Reshaping an antibody against a bacterial polyketide cyclase

The surface this antibody Fv covers on a bacterial polyketide cyclase has two parts. The heavy chain lies over an aromatic patch built from a helix and nearby loops, while the light chain meets proline-containing loops dotted with charges. All structures and binding outcomes here come from computer prediction, and none has been measured.

The target: MTITTEKSKEIVLAFYERYNARDVEGAVSYLGETYMQHNPWVTDGPEGFRRFVTFLRDNFPDGRNEVKRVIAEHDIVCLHVHSRRVPGETGRAIMDVFRVDERGKIVEHWDVIQAIPDNIYPPVNDNGYF

The starting antibody: VH: DVQLQESGPSLVKPSQTLSLTCSVTGDSSILSVWSWIRKFPGNRLEYMGYVIFPVETYYNPSLKSRISITRDTSKNQYYLDLNSVTTEDTATYYCANYTGRYWGQGTLVTVSA VL: DIVLTQSPATLSVTPGNSVSLSCRASQSIENLLHWYQQKSHESPRLLIKYASERLSGIPSRFRGRGRGTRFRLSINSVETEDFGMYFCQQAYSSNRTFGGGTKLEIK

Predicted complex (target, then binder):
């Protein structure tokens, strides 16, 4: 049975809201037991994610992750995110990609992270990163 | 219980690289955020920067790309390299976690000919 | 850069009296302001985080308040172990600047 695009999107956005709020157990509750992590710096499974969000809650409780765009196809959801760990930083452009299984659990994650420079070179256009 | 300990030379000549080590015990978390702070003569504190595992760093712009903060997870150690030092870099150097709960004892580094 | 201006530079007080230390930010930093104590030959010690939250083990005579650009640290009934330097630090930006400090000394 294949999960619908609309359901996958709903699940991932609800999960991301808990993650943004640093609601550790609330966010973890969306994960499957086999949550496969492709960020090489976070271990597989719900426990790896729990440690990561706990770290964010403890060190960067005022961080802000603003979802700019959502692209979804069946069981894959991609979030385009402006992430700031403290309110006054320029932050990072992140693509967070998730796969949702037929039970509605998030079972796989990839990310691409680009720092937004604040003083290195003038850009060759003035459109920003978002 | 977390403990931090700075180590390195106490005297460095101008134009050389100042290299310090922060050794951490009681916390082996790979996701820890570790900072370097220095205190100048006259009691002025300067936040130098931090590293978040694995590659995310922040550096104080005033250090003009002279600074590098790195880590060795197998040794639970964090490193400060400050290139092209001058006498203005004479200070007591501290490592601390990001939240400021845990600090090393500090190490005085004098830059002089 | 966010500049923190601490005043006064030096505060002389007789033990038992109360004092108030000021920290002013060059722009709003919300409540993201921390207070440190540093005694001679010691490392800085975090007293108060987020303008008003005392850390575990910090005596209740230390009280922080403020939001935006103006912050104060009060010490009710100063004790002899309270003498030393006090620094504010902002955590609103990645460049976590410190104030210039206030020296609390015996009158």

H: and L: mark the antibody's heavy and light chains, and unprefixed residues belong to the target. Numbering runs sequentially along each chain, without an antibody numbering scheme. Each variant is built on, and compared with, the best design so far, called the baseline.

1. L:Tyr92, in CDR-L3, rests against Pro87 and Gly88 and makes a backbone hydrogen bond to Gly88. With L:Y92E, would the binder be predicted to hold on more firmly? No, far less firmly. No reliable bound pose emerges. Glutamate probably makes a poor substitute for a flat ring against this uncharged bit of loop.

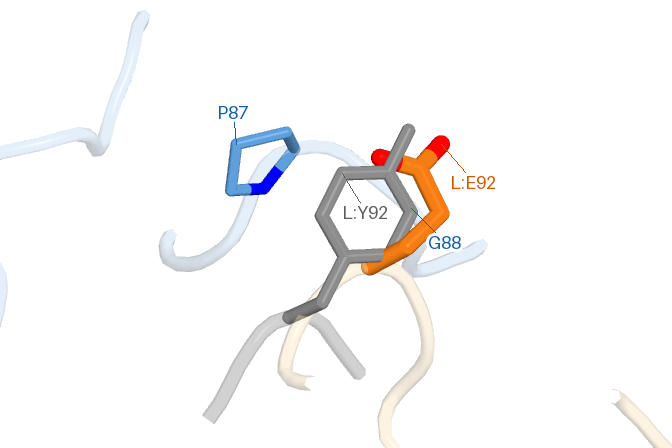
L:Y92E beside Pro87 and Gly88, with the old side chain gray, the new one orange and target residues blue. Here and below, any dashes link polar atoms that lie close in one sampled model; the discussion ignores those that don't recur across predictions.

2. L:Leu32, in CDR-L1, touches Asp62 and Pro87, sharing the proline with L:Tyr92. Do L:L32F and L:Y92I together raise, lower or preserve predicted binding? They lower it sharply, and the complex cannot be modelled with confidence. Reshaping both neighbors of Pro87 may spoil the fit, though neither mutation can be blamed individually.

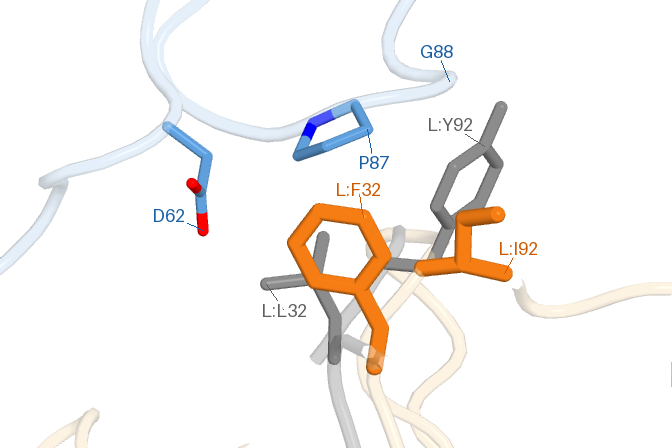
L:L32F and L:Y92I with Asp62, Pro87 and Gly88.

3. H:Ile52, in CDR-H2, contacts Phe55, Phe60 and Arg85. Would H:I52G be preferred over the baseline? No, the two are predicted to bind about equally. Glycine makes no lasting contact, but H:Phe53 now meets Phe52 and Phe55 and forms a backbone hydrogen bond with Arg85, which may compensate. The isoleucine stays.

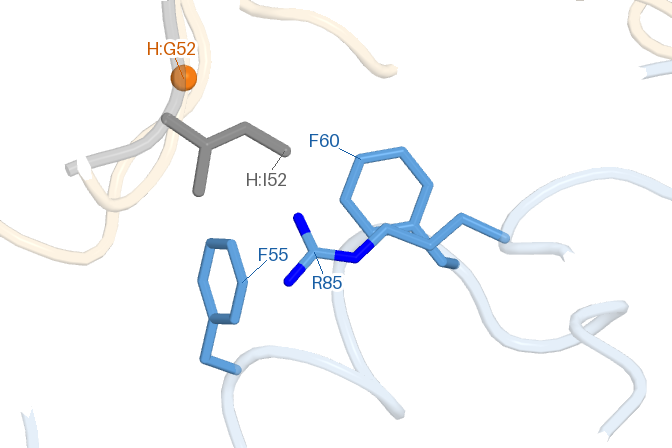
H:I52G with Phe55, Phe60 and Arg85.

4. H:Glu56, also in CDR-H2, forms salt bridges with Arg85 and Arg92. Does H:E56Y make the modelled binder stickier? No, much less sticky, and its placement becomes uncertain. A neutral tyrosine cannot balance the arginines' positive charge, which is the likely cost.

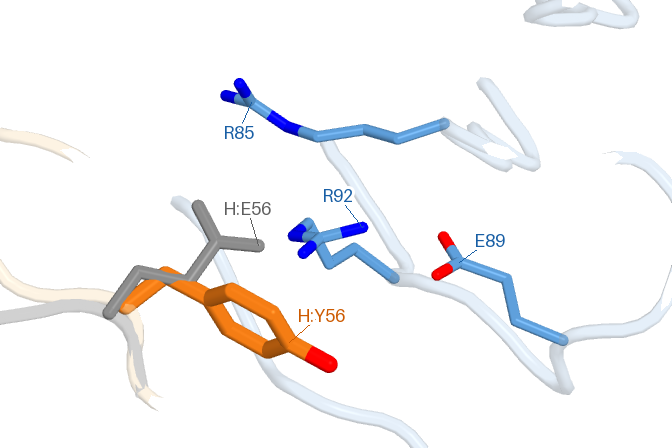
H:E56Y, laid onto the earlier design's pose, with Arg85, Glu89 and Arg92.

5. H:Ser32 only grazes Phe55, and H:Tyr50 has no consistent target contact. Had the binder carried H:S32K and H:Y50M, would its predicted grip be firmer? No, far weaker, with no dependable pose. The original contacts do not explain this; one or both residues may help support the binding loops.

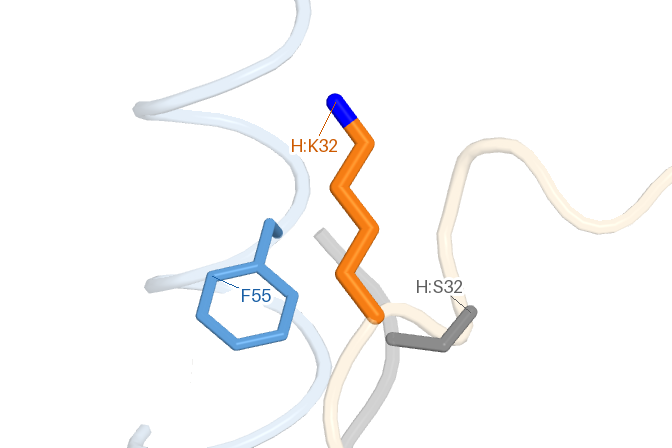
H:S32K near Phe55.

6. L:Ser94, in CDR-L3, hydrogen bonds to Glu89. Does computed binding rise, fall or hold steady with L:S94Y? It falls steeply, and no convincing complex forms. A rigid, bulky ring may be hard to accommodate beside this loop.

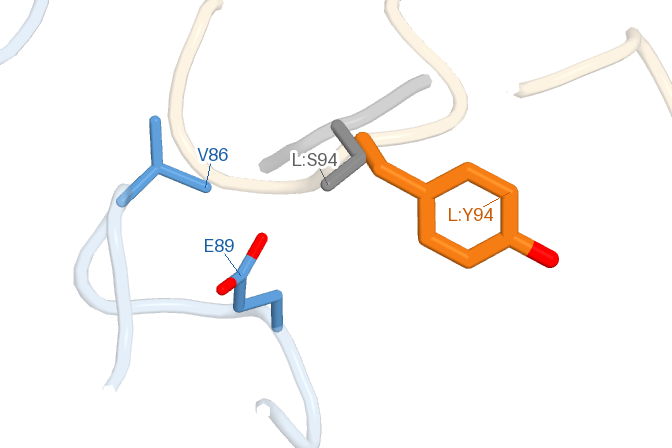
L:S94Y with Val86 and Glu89.

7. L:Ala91 just brushes Val86. Do the predictions prefer L:A91W to the baseline? No, neither comes out ahead. Tryptophan also hardly reaches Val86, so its extra surface apparently finds nothing useful to cover. The alanine is retained.

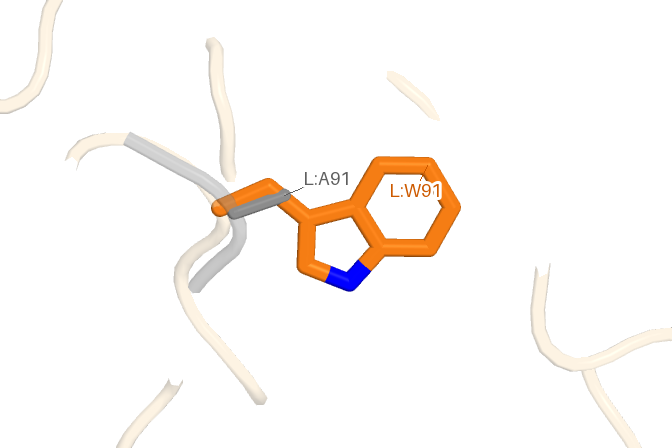
L:A91W, with no target residue close enough to be drawn.

8. L:Ser93 sits at the edge of contact with Val86 and Gly88, next to L:Ser94 and its hydrogen bond to Glu89. Do L:S93T and L:S94R make the binder stickier in the model? Yes, stickier, and the pair enters the baseline. L:Thr93 settles against Gly88, while L:Arg94 lies along Glu89 and forms salt bridges with it and Asp118. L:Tyr50 also gains contact with Asp62. Closer packing and complementary charge are both plausible reasons, and this variant cannot separate them.

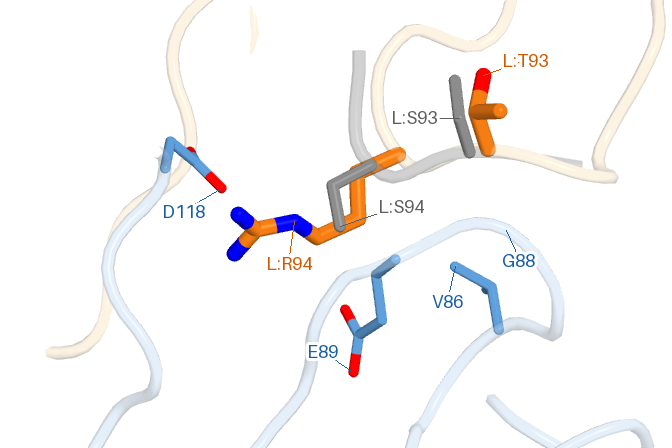
L:S93T and L:S94R with Val86, Gly88, Glu89 and Asp118.

9. H:Val33, in CDR-H1, nestles against Phe55, Asn59 and Phe60, while L:Tyr92 covers Pro87 and Gly88. Would H:V33M with L:Y92F be expected to hold the target more firmly? No, less firmly. L:Phe92 preserves the tyrosine's contacts, but methionine keeps only Phe60, and L:Tyr50 slips off Asp62. Compact valine may fit the helix better, although the missing tyrosine hydroxyl could matter too.

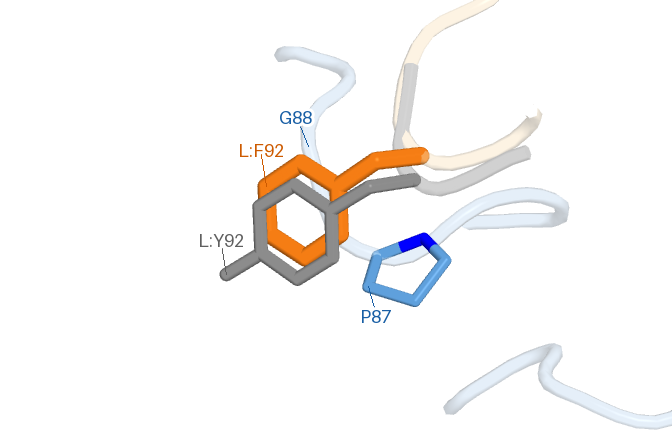
L:Y92F with Pro87 and Gly88.

10. H:Pro54, in CDR-H2, leans on Trp41. Is predicted binding increased, decreased or unchanged by H:P54W? Increased, and the mutation is carried forward. The tryptophan keeps Trp41 and also reaches Phe52, Phe55 and Arg85. Its broad ring probably buries aromatic surface that proline is too small to cover.

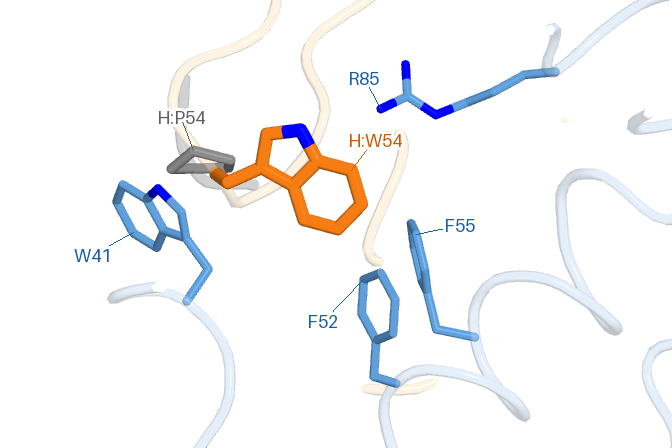
H:P54W with Trp41, Phe52, Phe55 and Arg85.

11. H:Trp54 now spans that cluster, and H:Tyr98, in CDR-H3, lies against Phe60. Would a variant with H:W54Q and H:Y98T be preferred? No, the baseline is predicted to bind far better. Glutamine has no stable contact and threonine merely skims Asn59 and Phe60, though H:Tyr50 picks up Phe60. Trading both rings for smaller polar groups likely strips away hydrophobic packing, with each mutation's share unknown.

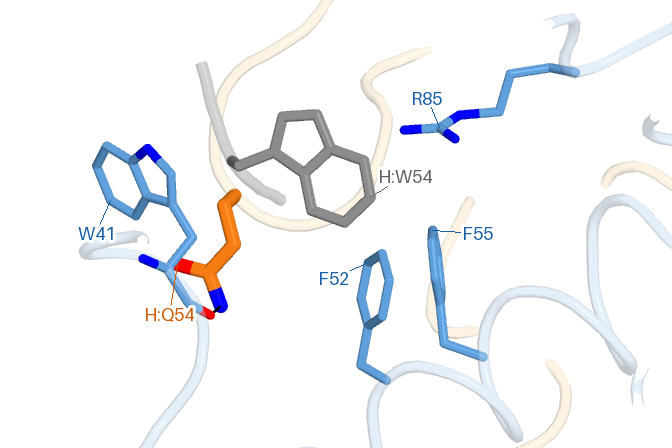
H:W54Q with Trp41, Phe52, Phe55 and Arg85.

12. H:Ile52 sits against Phe55, Phe60 and Arg85, and L:Tyr92 against Pro87 and Gly88. Do H:I52F and L:Y92F give a stickier binder? No, it is predicted to be less sticky. Both phenylalanines keep their predecessors' contacts, yet H:Trp54 loses Phe55. The larger residue at H:52 may crowd the tryptophan, but L:Y92F appears in the other weakened pairing too and could contribute.

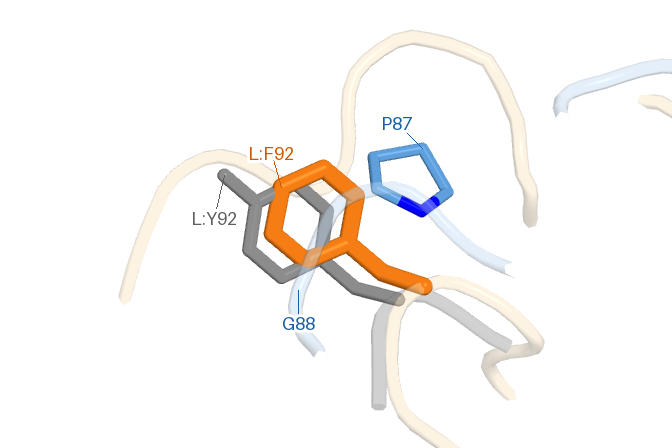
L:Y92F against Pro87 and Gly88.

13. L:Tyr92 still provides its ring contacts with Pro87 and Gly88 and its backbone hydrogen bond. Would L:Y92M alone tighten the modelled hold? No, it loosens it. Methionine retains Pro87 and the hydrogen bond but gives up the packing on Gly88. Glycine leaves the backbone exposed, and a flat ring probably covers it better than a flexible chain does.

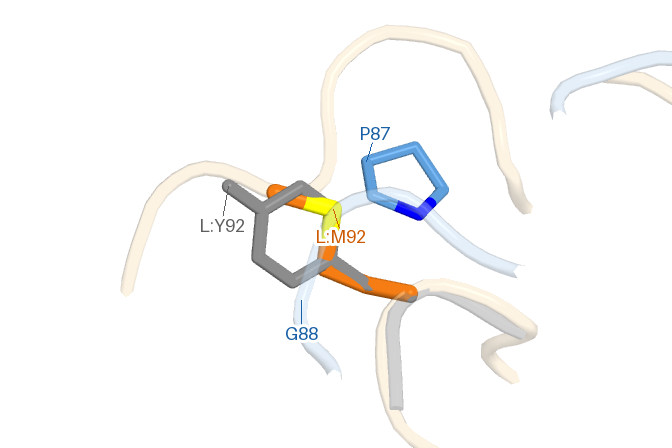
L:Y92M with Pro87 and Gly88.

14. H:Val55, in CDR-H2, makes only glancing contact with Trp41. Does H:V55F strengthen, weaken or leave unchanged the computed binding? It strengthens it, and joins the baseline. The phenylalanine rests against Trp41, and H:Tyr98 regains contact with Asn59. The longer aromatic side chain seems to close a gap that valine leaves open.

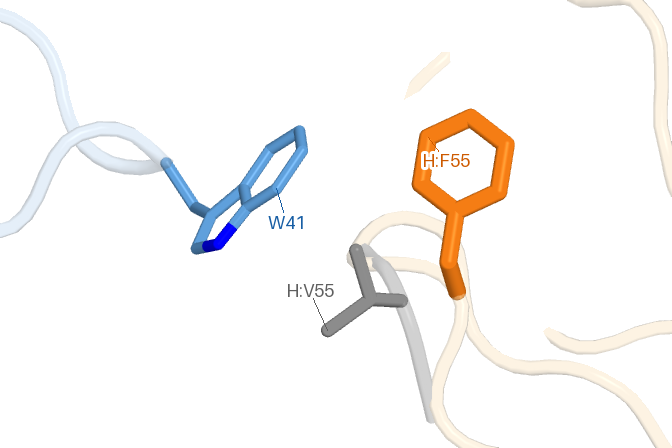
H:V55F with Trp41.

15. H:Thr99 lightly touches Asp58 and Asn59, and L:Tyr50, in CDR-L2, now hydrogen bonds to Asp62. Would H:T99V with L:Y50V be favored over the baseline? No, predicted binding is about level. H:Val99 stays peripheral, L:Val50 scarcely reaches Asp62, and H:Ile52 loses Phe55. The hydrogen bond may be worth little, unless the mutations offset each other. Neither is kept.

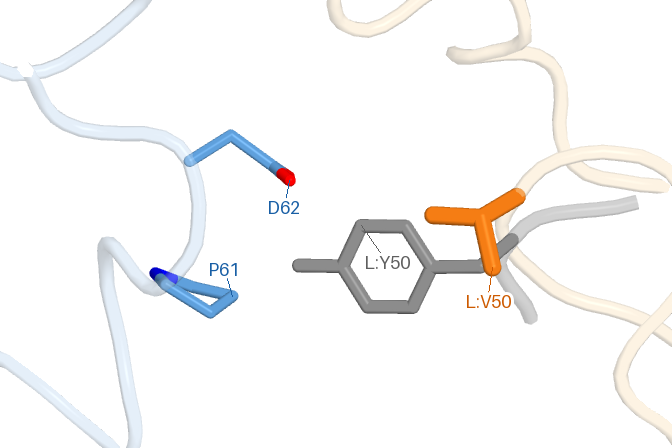
L:Y50V with Pro61 and Asp62.

16. L:Arg94 lies along Glu89 and pairs with both Glu89 and Asp118. Does the reversion L:R94S make the binder stickier? No, it is predicted to be about equally sticky, so arginine remains. Serine only grazes Val86 and Glu89, and H:Trp54 loses Arg85. The salt bridges apparently add little here, perhaps because water competes for the charges. That hints that L:Thr93 mattered in the earlier pair, although the heavy chain has changed since.

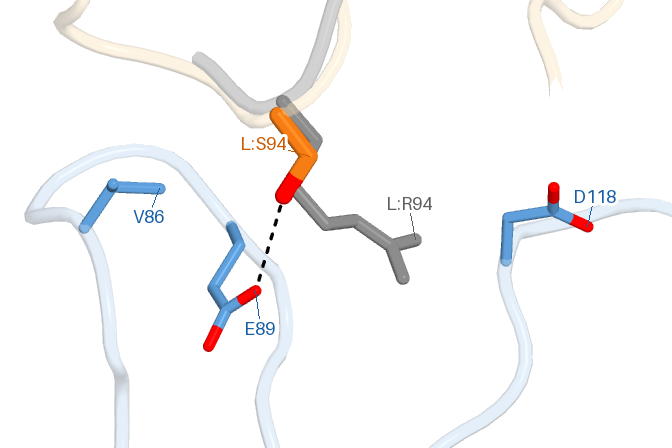
L:R94S with Val86, Glu89 and Asp118.

The best design overall carries H:P54W, H:V55F, L:S93T and L:S94R. It is predicted to bind far better than the starting antibody, through a confidently modelled interface.

Its sequence: VH: DVQLQESGPSLVKPSQTLSLTCSVTGDSSILSVWSWIRKFPGNRLEYMGYVIFWFETYYNPSLKSRISITRDTSKNQYYLDLNSVTTEDTATYYCANYTGRYWGQGTLVTVSA VL: DIVLTQSPATLSVTPGNSVSLSCRASQSIENLLHWYQQKSHESPRLLIKYASERLSGIPSRFRGRGRGTRFRLSINSVETEDFGMYFCQQAYTRNRTFGGGTKLEIK

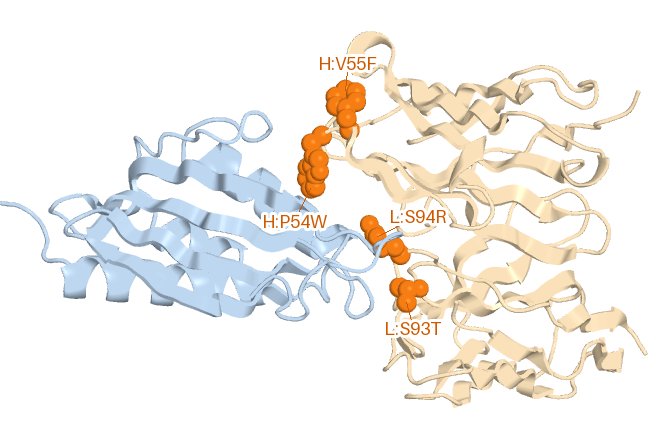
The final complex, with the target pale blue, the binder pale orange and side chains that differ from the start as orange spheres.

So what does this target want? The predictions favor large aromatic side chains over Trp41, Phe52 and Phe55, supplied by tryptophan at H:54 and phenylalanine at H:55, next to H:Phe53. H:Leu31, H:Val33, H:Ile52 and H:Tyr98 extend the cover along the helix and over Phe60, though H:Ile52 can give way to glycine in the starting design. They also favor an acid at H:56, facing Arg85.

On the light chain, the favored arrangement is tyrosine at L:92 across Pro87 and Gly88, flanked by L:Leu32 and L:Thr93. L:Glu30 pairs with Arg64, but its importance is untested. Either arginine or serine serves at L:94.

The predictions argue against tyrosine at H:56 or L:94, against glutamate or methionine at L:92, and against swapping H:Trp54 and H:Tyr98 together for smaller polar residues. Larger side chains at H:33 and H:52 deserve caution, though each is tested only alongside L:Y92F. Added bulk is favored where it reaches exposed aromatic surface on the target, as it does around Trp41.